Scientist: The site on this DUF3077 domain-containing protein from Pseudomonas is mostly helical and mixes greasy, tiny and charged side chains. How can a minibinder complement all three?

The target is: MHYPPRFENRTRNANELSPLPASSQPYGDVLFINSKAPAHHLFEAATQRMTAVCDLLCVLEGSSHTDVLPQQTARLASALGLLLADARALHEAAYQRLLDEQRPRPARKGPAVTGVVRG

The starting binder is: NELQELAKEFIEVFKEFKDEDDDDEKRRLFKELVKILRKILKTLIKMAGKASSSDEDFIALLAFLYSQFKPDGDDDDYEDFLKDLKDDDDDD

Predicted complex (target, then binder):
């Protein structure tokens, strides 16, 4: 059983990168979602994956008879699975970013200056 | 067939999703798209598993890919997916 994908240590407050769940396998350090991107960019990326899914399903729906051989169903499932996993992760990141953009900005700030610098 | 019916359903909901302007409703429609696509994936994987029958390496690979996108806290779908693949081998 692989670990869930995760970027390395120091994930607090640094770059909010989330590995793409399917496209980053088996290594969780190659492809990431930038969770600090504008929410509408993340939504559009998720929609692009779902558009690709829809296009593939339109081809499948238009097929008749035995155009989908058993071996090809496995390959189709693998492709759709990659798109679904990434689209889902992108959409969730987009929604969390949207909520974050609507809050009062607790701008990322260091701790208060320790030892009060003169004033 | 079942696969074509699910594909039609996905395509129809996707049109609604693209036309929707309300953020909350778009999110609901997106979640519906995910549900339909997961059903499509289960159907395709069952079809592929029946064709390969007893190929445990192939089934494990598909289960691994499925686990990469499972929803938070919903481990039952993963277990059901594995069980469905194994149980279908006996129906032939």
């Amino acid at each position: 059983m692989h670990y869930p994908p995760r970027f390395e240590n120091r994930t607090r407050n640094a770059n909010e990168l989330s590995p793409l769940p399917a496209s980053s396998q088996p290594y969780g350090d190659v492809l990431f979602i930038n969770s600090k991107a504008p929410a509408h960019h993340l939504f559009e990326a998720a929609t692009q994956r779902m558009t690709a899914v829809c296009d593939l399903l339109c081809v499948l729906e238009g097929s008749s008879h035995t155009d989908v051989l058993p071996q090809q169903t496995a390959r189709l499932a693998s492709a759709l699975g990659l798109l679904l996993a990434d689209a889902r992760a992108l959409h969730e990141a987009a929604y969390q970013r949207l909520l974050d953009e609507q809050r009062p900005r607790p701008a990322r700030k260091g701790p208060a200056v320790t030892g009060v610098v003169r004033g | 067939n079942e696969l074509q019916e699910l594909a039609k359903e996905f395509i129809e909901v996707f049109k609604e999703f693209k036309d929707e302007d309300d953020d909350d409703e778009k999110r609901r429609l997106f979640k519906e798209l995910v549900k339909i696509l997961r059903k499509i994936l289960k159907t395709l994987i069952k079809m592929a598993g029946k064709a390969s029958s007893s190929d445990e390496d192939f089934i494990a690979l598909l289960a691994f890919l499925y686990s990469q996108f499972k929803p938070d806290g919903d481990d039952d779908d993963y277990e059901d997916f594995l069980k469905d693949l194994k149980d279908d081998d006996d129906d032939d």

Colleague: Each round mutates the binder and compares it with the parent sequence, the best so far. All structures and binding effects are computed, none measured.

Scientist: Do I to Q at position 40 and P to E at position 71 leave binding intact?

Colleague: No, predicted binding is severely impaired, with no reliable pose. I40 in helix 2 lay against target L57, while loop residue P71 only grazed target R88. A polar amide probably suits that leucine poorly, though either mutation could be responsible.

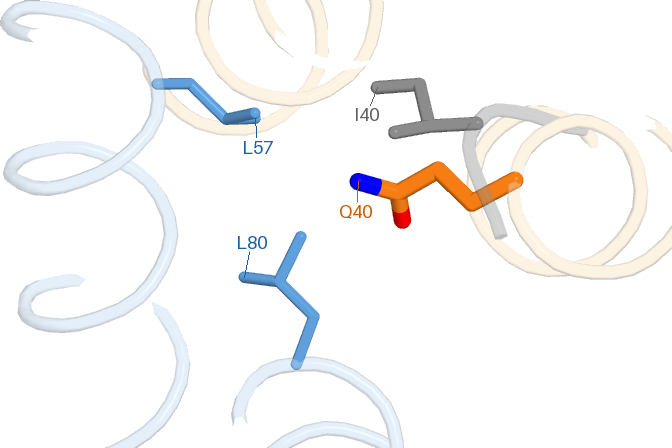
I to Q at position 40 on the earlier pose, near target L57 and L80, with the old side chain gray, the new orange and target residues blue. Here and below, any dashes link polar atoms that lie close in one sampled model; the discussion ignores those that don't recur across predictions.

Scientist: Will the target be bound less tightly after F to W at position 30 and R to I at position 38?

Colleague: No, more tightly by prediction, and both carry forward. In helix 2, the larger W30 keeps target M50, A87 and H91, trading R88 for A46. I38 skims target L84, as arginine did, and also R88. Binder Q68 gains a backbone hydrogen bond to that R88. The credit cannot be divided.

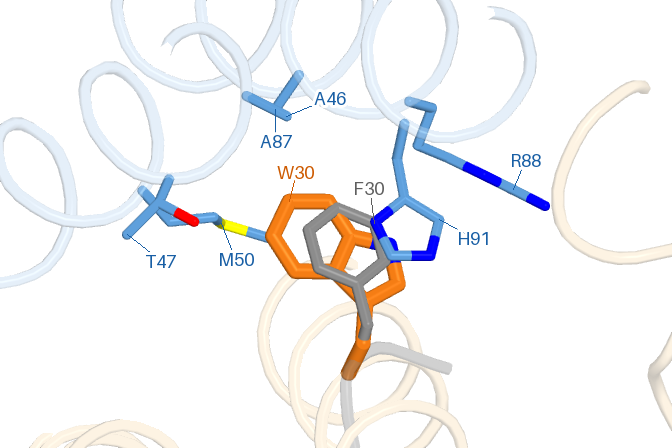
F to W at position 30, among target A46, M50, A87 and H91.

Scientist: Do Q to A at position 4 and R to Y at position 27 weaken binding?

Colleague: Yes, drastically in the prediction, leaving no dependable pose. Q4 in helix 1 hardly reached the target, whereas R27 rested on target Y95 and, in the starting design, paired with target E92. Losing that charge may matter.

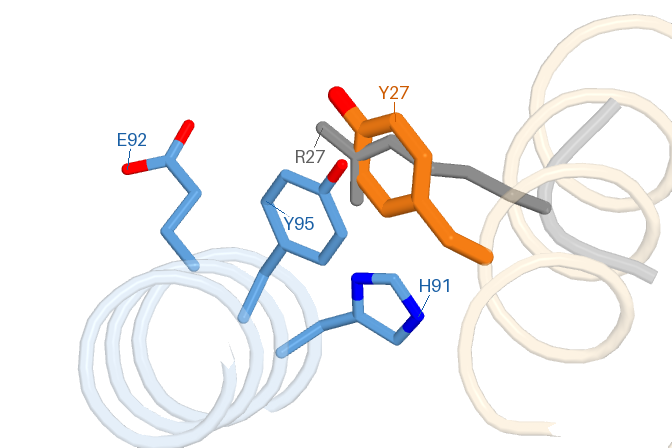
R to Y at position 27, beside target H91, E92 and Y95.

Scientist: How does the variant with I to N at position 11 and F to N at position 64 compare with the parent sequence?

Colleague: Its predicted affinity falls far short. I11 covered target C54, L57, C58 and E61; asparagine keeps only C54. In helix 3, position 64 loses target S23 and A85. Both mutations remove nonpolar surface, the likely cost.

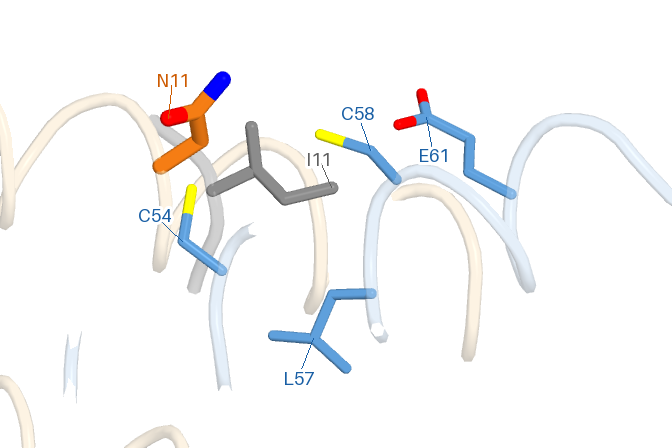
I to N at position 11, facing target C54, L57, C58 and E61.

Scientist: Does binding survive L to F at position 61 and Q to E at position 68?

Colleague: Yes, essentially untouched in the model. Position 61 shifts from target A77 to S78. E68 loses glutamine's hydrogen bonds to target R88 and only brushes it, despite the opposite charge. The parent sequence stays.

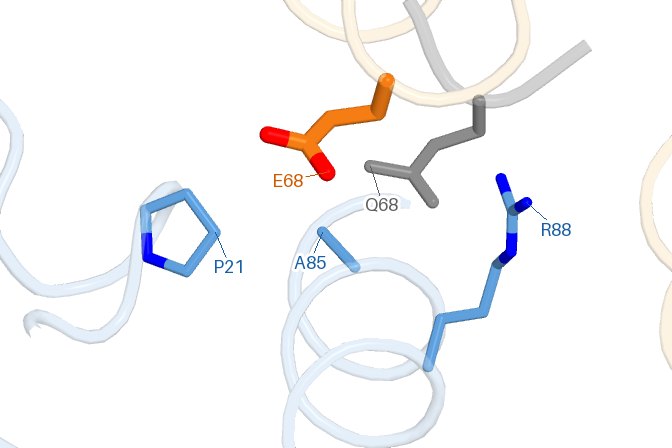
Q to E at position 68, overlaid on the new pose near target P21, A85 and R88.

Scientist: Is the target held less tightly after F to L at position 10 and E to K at position 20?

Colleague: Yes, much less tightly by prediction, and the pose becomes uncertain. F10 spanned target M50, V53, C54 and L57, while loop residue E20 had no lasting contact. Leucine may be too small there, though the charge reversal could contribute.

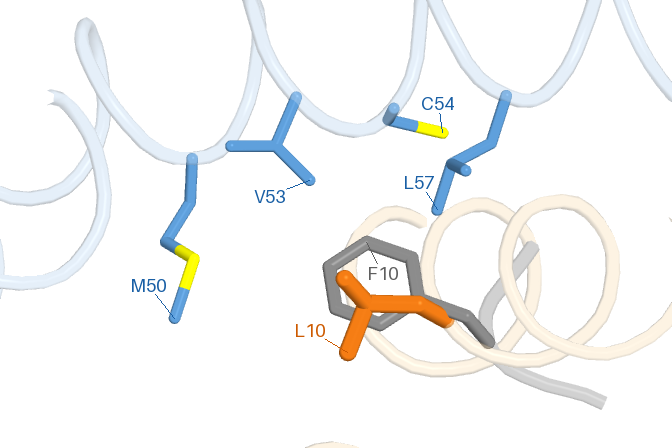
F to L at position 10 on the earlier pose, against target M50, V53, C54 and L57.

Scientist: Do K to R at position 18 and W to F at position 30 weaken binding?

Colleague: No, predicted binding looks unaffected, so W30 stays. Position 18 remains off the interface, and F30 touches the same target residues as tryptophan. Either ring seems adequate, which cautions against crediting tryptophan for the earlier gain.

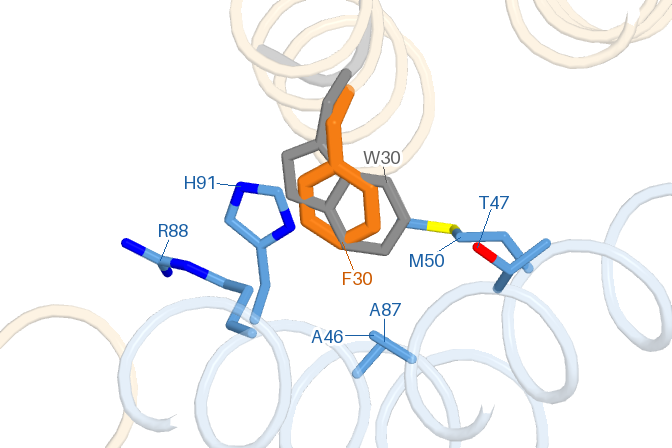
W to F at position 30, among target A46, M50, A87 and H91.

Scientist: How do K to I at position 18 and L to E at position 44 compare?

Colleague: They fall far below the parent sequence in predicted affinity, without a credible pose. K18 made no stable contact, but L44 sat against target T73, L76 and A77. Burying a carboxylate there would plausibly be costly.

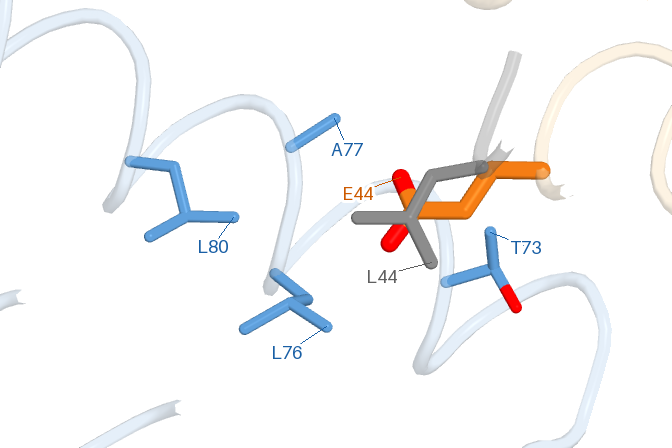
L to E at position 44, beside target T73, L76, A77 and L80.

Scientist: Do K to R at position 26 and L to D at position 41 leave binding intact?

Colleague: No, modelled binding suffers badly and no pose is trustworthy. K26 was off the interface, while L41 covered target A77, L80 and G81. That patch offers aspartate no compensating charge, making it the likelier cause.

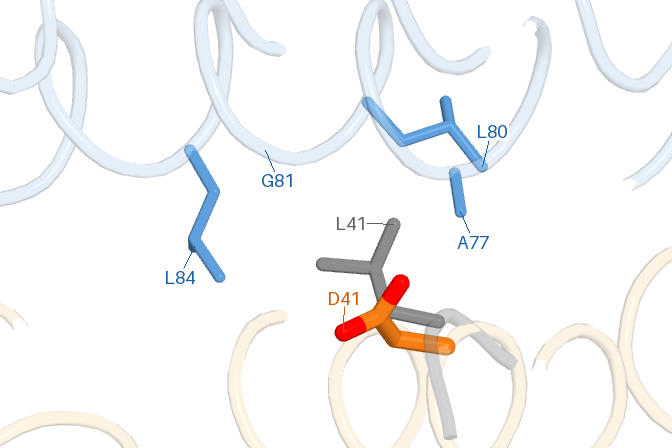
L to D at position 41, facing target A77, L80, G81 and L84.

Scientist: Will binding be looser after Q to M at position 4 and Q to H at position 68?

Colleague: No, about equally tight by prediction, and neither is kept. M4 settles against target L60. H68 exchanges the hydrogen bonds to target R88 for packing on A22 and A85, so those bonds again appear dispensable.

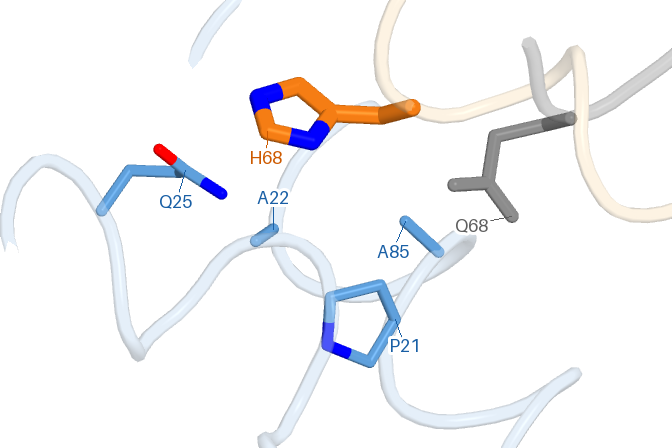
Q to H at position 68, overlaid on the new pose near target A22 and A85.

Scientist: Do F to Y at position 17 and L to M at position 61 weaken binding?

Colleague: No, computed binding looks similar, so the parent sequence stands. Position 17 moves from target T47 to H91, M61 loses target A77, and binder R27 gains a salt bridge to target E92. These shifts may offset one another.

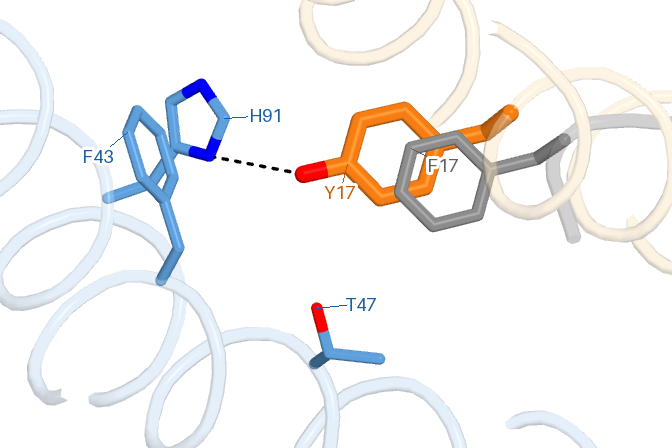
F to Y at position 17, near target F43, T47 and H91.

Scientist: Where do K to R at position 8 and A to T at position 48 leave affinity?

Colleague: The prediction closely matches the parent sequence, which stays. Both old residues made only glancing contacts. R8 forms a salt bridge with target E61, and T48 hydrogen-bonds to target T73 and the A74 backbone. Perhaps these bonds merely replace bonds to water.

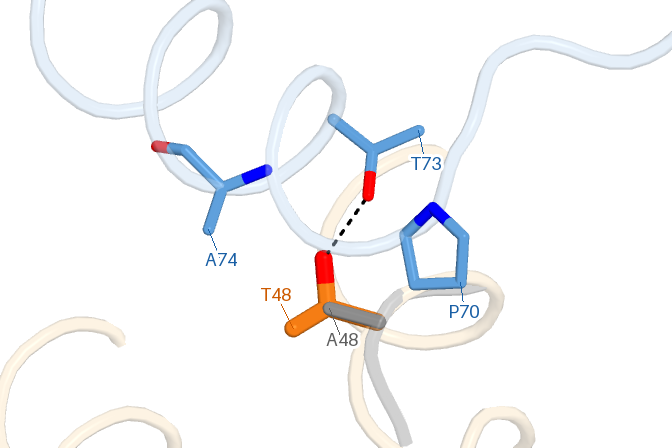
A to T at position 48, beside target P70, T73 and A74.

Scientist: Do M to E at position 47 and S to L at position 52 leave binding intact?

Colleague: Yes, they improve predicted binding, and both carry forward. Position 47 still just grazes target T73. At this end of helix 2, serine had no regular partner, but L52 reaches target P70 and Q71. Binder I45 and L61 also gain target A77 and A74, respectively. Extended nonpolar packing may explain it, though neither mutation is isolated.

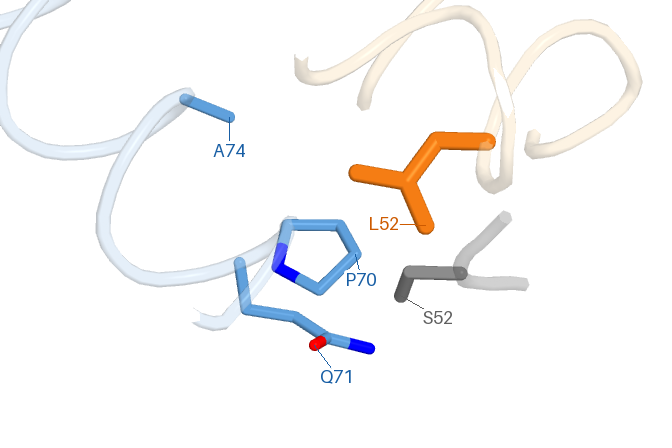
S to L at position 52, overlaid on the new pose near target P70, Q71 and A74.

Scientist: Will the target be bound less tightly after Q to K at position 4 and R to I at position 27?

Colleague: Yes, far less tightly in the prediction. K4 makes firmer contact with target E61. I27 keeps target Y95 but loses arginine's salt bridge to E92 and hydrogen bond to H91, and binder I45 and L52 disengage. Both replacements of R27 fare badly, implicating it, although position 4 changes each time too.

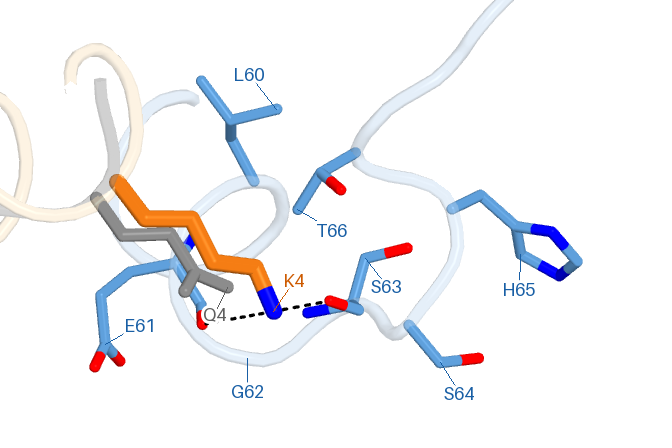
Q to K at position 4, near target L60, E61 and S63.

Scientist: Do F to W at position 58 and F to L at position 64 weaken binding?

Colleague: Yes, they are predicted to. W58 loses a faint contact with target A74. F64 lay across target S23, G81 and L82, whereas leucine reaches only S78. Binder I45 and L52 also lose their packing.

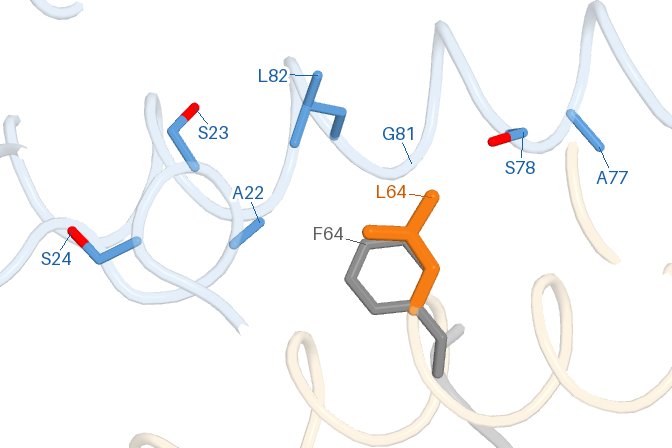
F to L at position 64, near target S23, S78, G81 and L82.

Scientist: How does F to L at position 64 compare when paired with Y to L at position 78?

Colleague: It also falls short in predicted affinity. Binder position 78, in helix 4, stays off the interface. L64 touches target S78 and G81 but loses S23 and L82. Binder I45 and L52 disengage again, while Q68 gains target L84 and D72 pairs with target R88. The recurring setback suggests position 64 needs the broad ring.

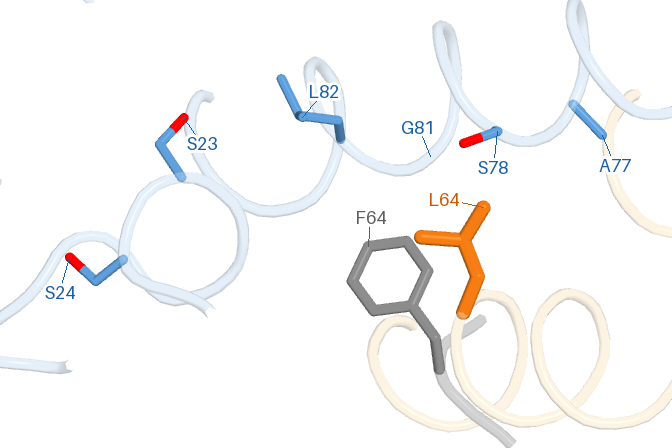
F to L at position 64, with target S23, S24, S78, G81 and L82.

Scientist: Do A to I at position 7 and F to M at position 69 leave binding intact?

Colleague: No, they impair modelled binding. I7 adds target L60 and E61 to alanine's L57 contact, while M69 gives up target L84 and only skims R88. Binder L33 gains target M50, but binder L3, L41 and I45 lose contacts. Crowding or the missing ring could be responsible.

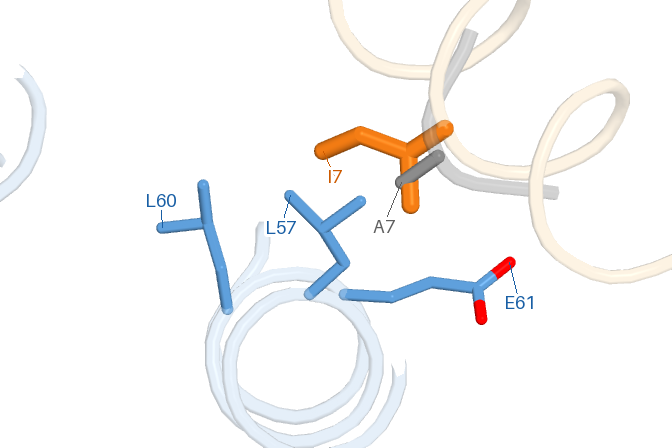
A to I at position 7, against target L57, L60 and E61.

Scientist: Which design is best overall?

Colleague: The one carrying W30, I38, E47 and L52. Its predicted binding is far better than the starting design's, with a confidently modelled interface.

Its sequence is: NELQELAKEFIEVFKEFKDEDDDDEKRRLWKELVKILIKILKTLIKEAGKALSSDEDFIALLAFLYSQFKPDGDDDDYEDFLKDLKDDDDDD

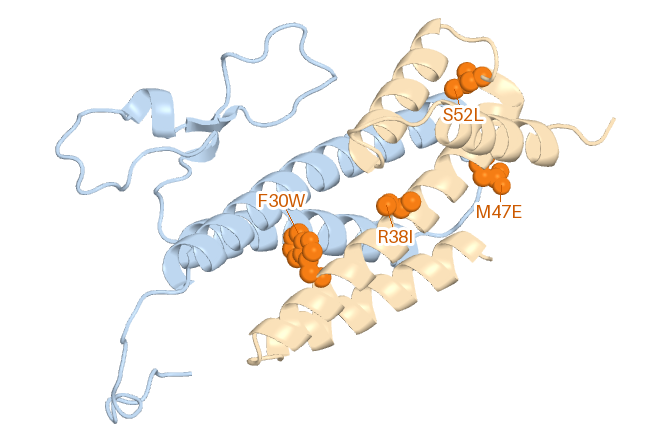
The final complex, with the target pale blue, the binder pale orange and side chains differing from the start as orange spheres.

Scientist: What does this target want from a binder?

Colleague: The predictions favor broad nonpolar coverage, though paired mutations make individual roles inferences. Binder F10, I11 and F14 cover the target helix around C54, while L37, I40, L41 and L44 extend the hydrophobic face, with L52 reaching target P70. The models prefer either ring, F or W, at binder position 30, phenylalanine at 64, and arginine at 27 beside target E92. They disfavor polar or charged replacements at 11, 40, 41 and 44, smaller side chains at 10 and 64, and possibly bulk at 7 or losing the ring at 69. Extra polar bonds at the edges bring no clear predicted gain.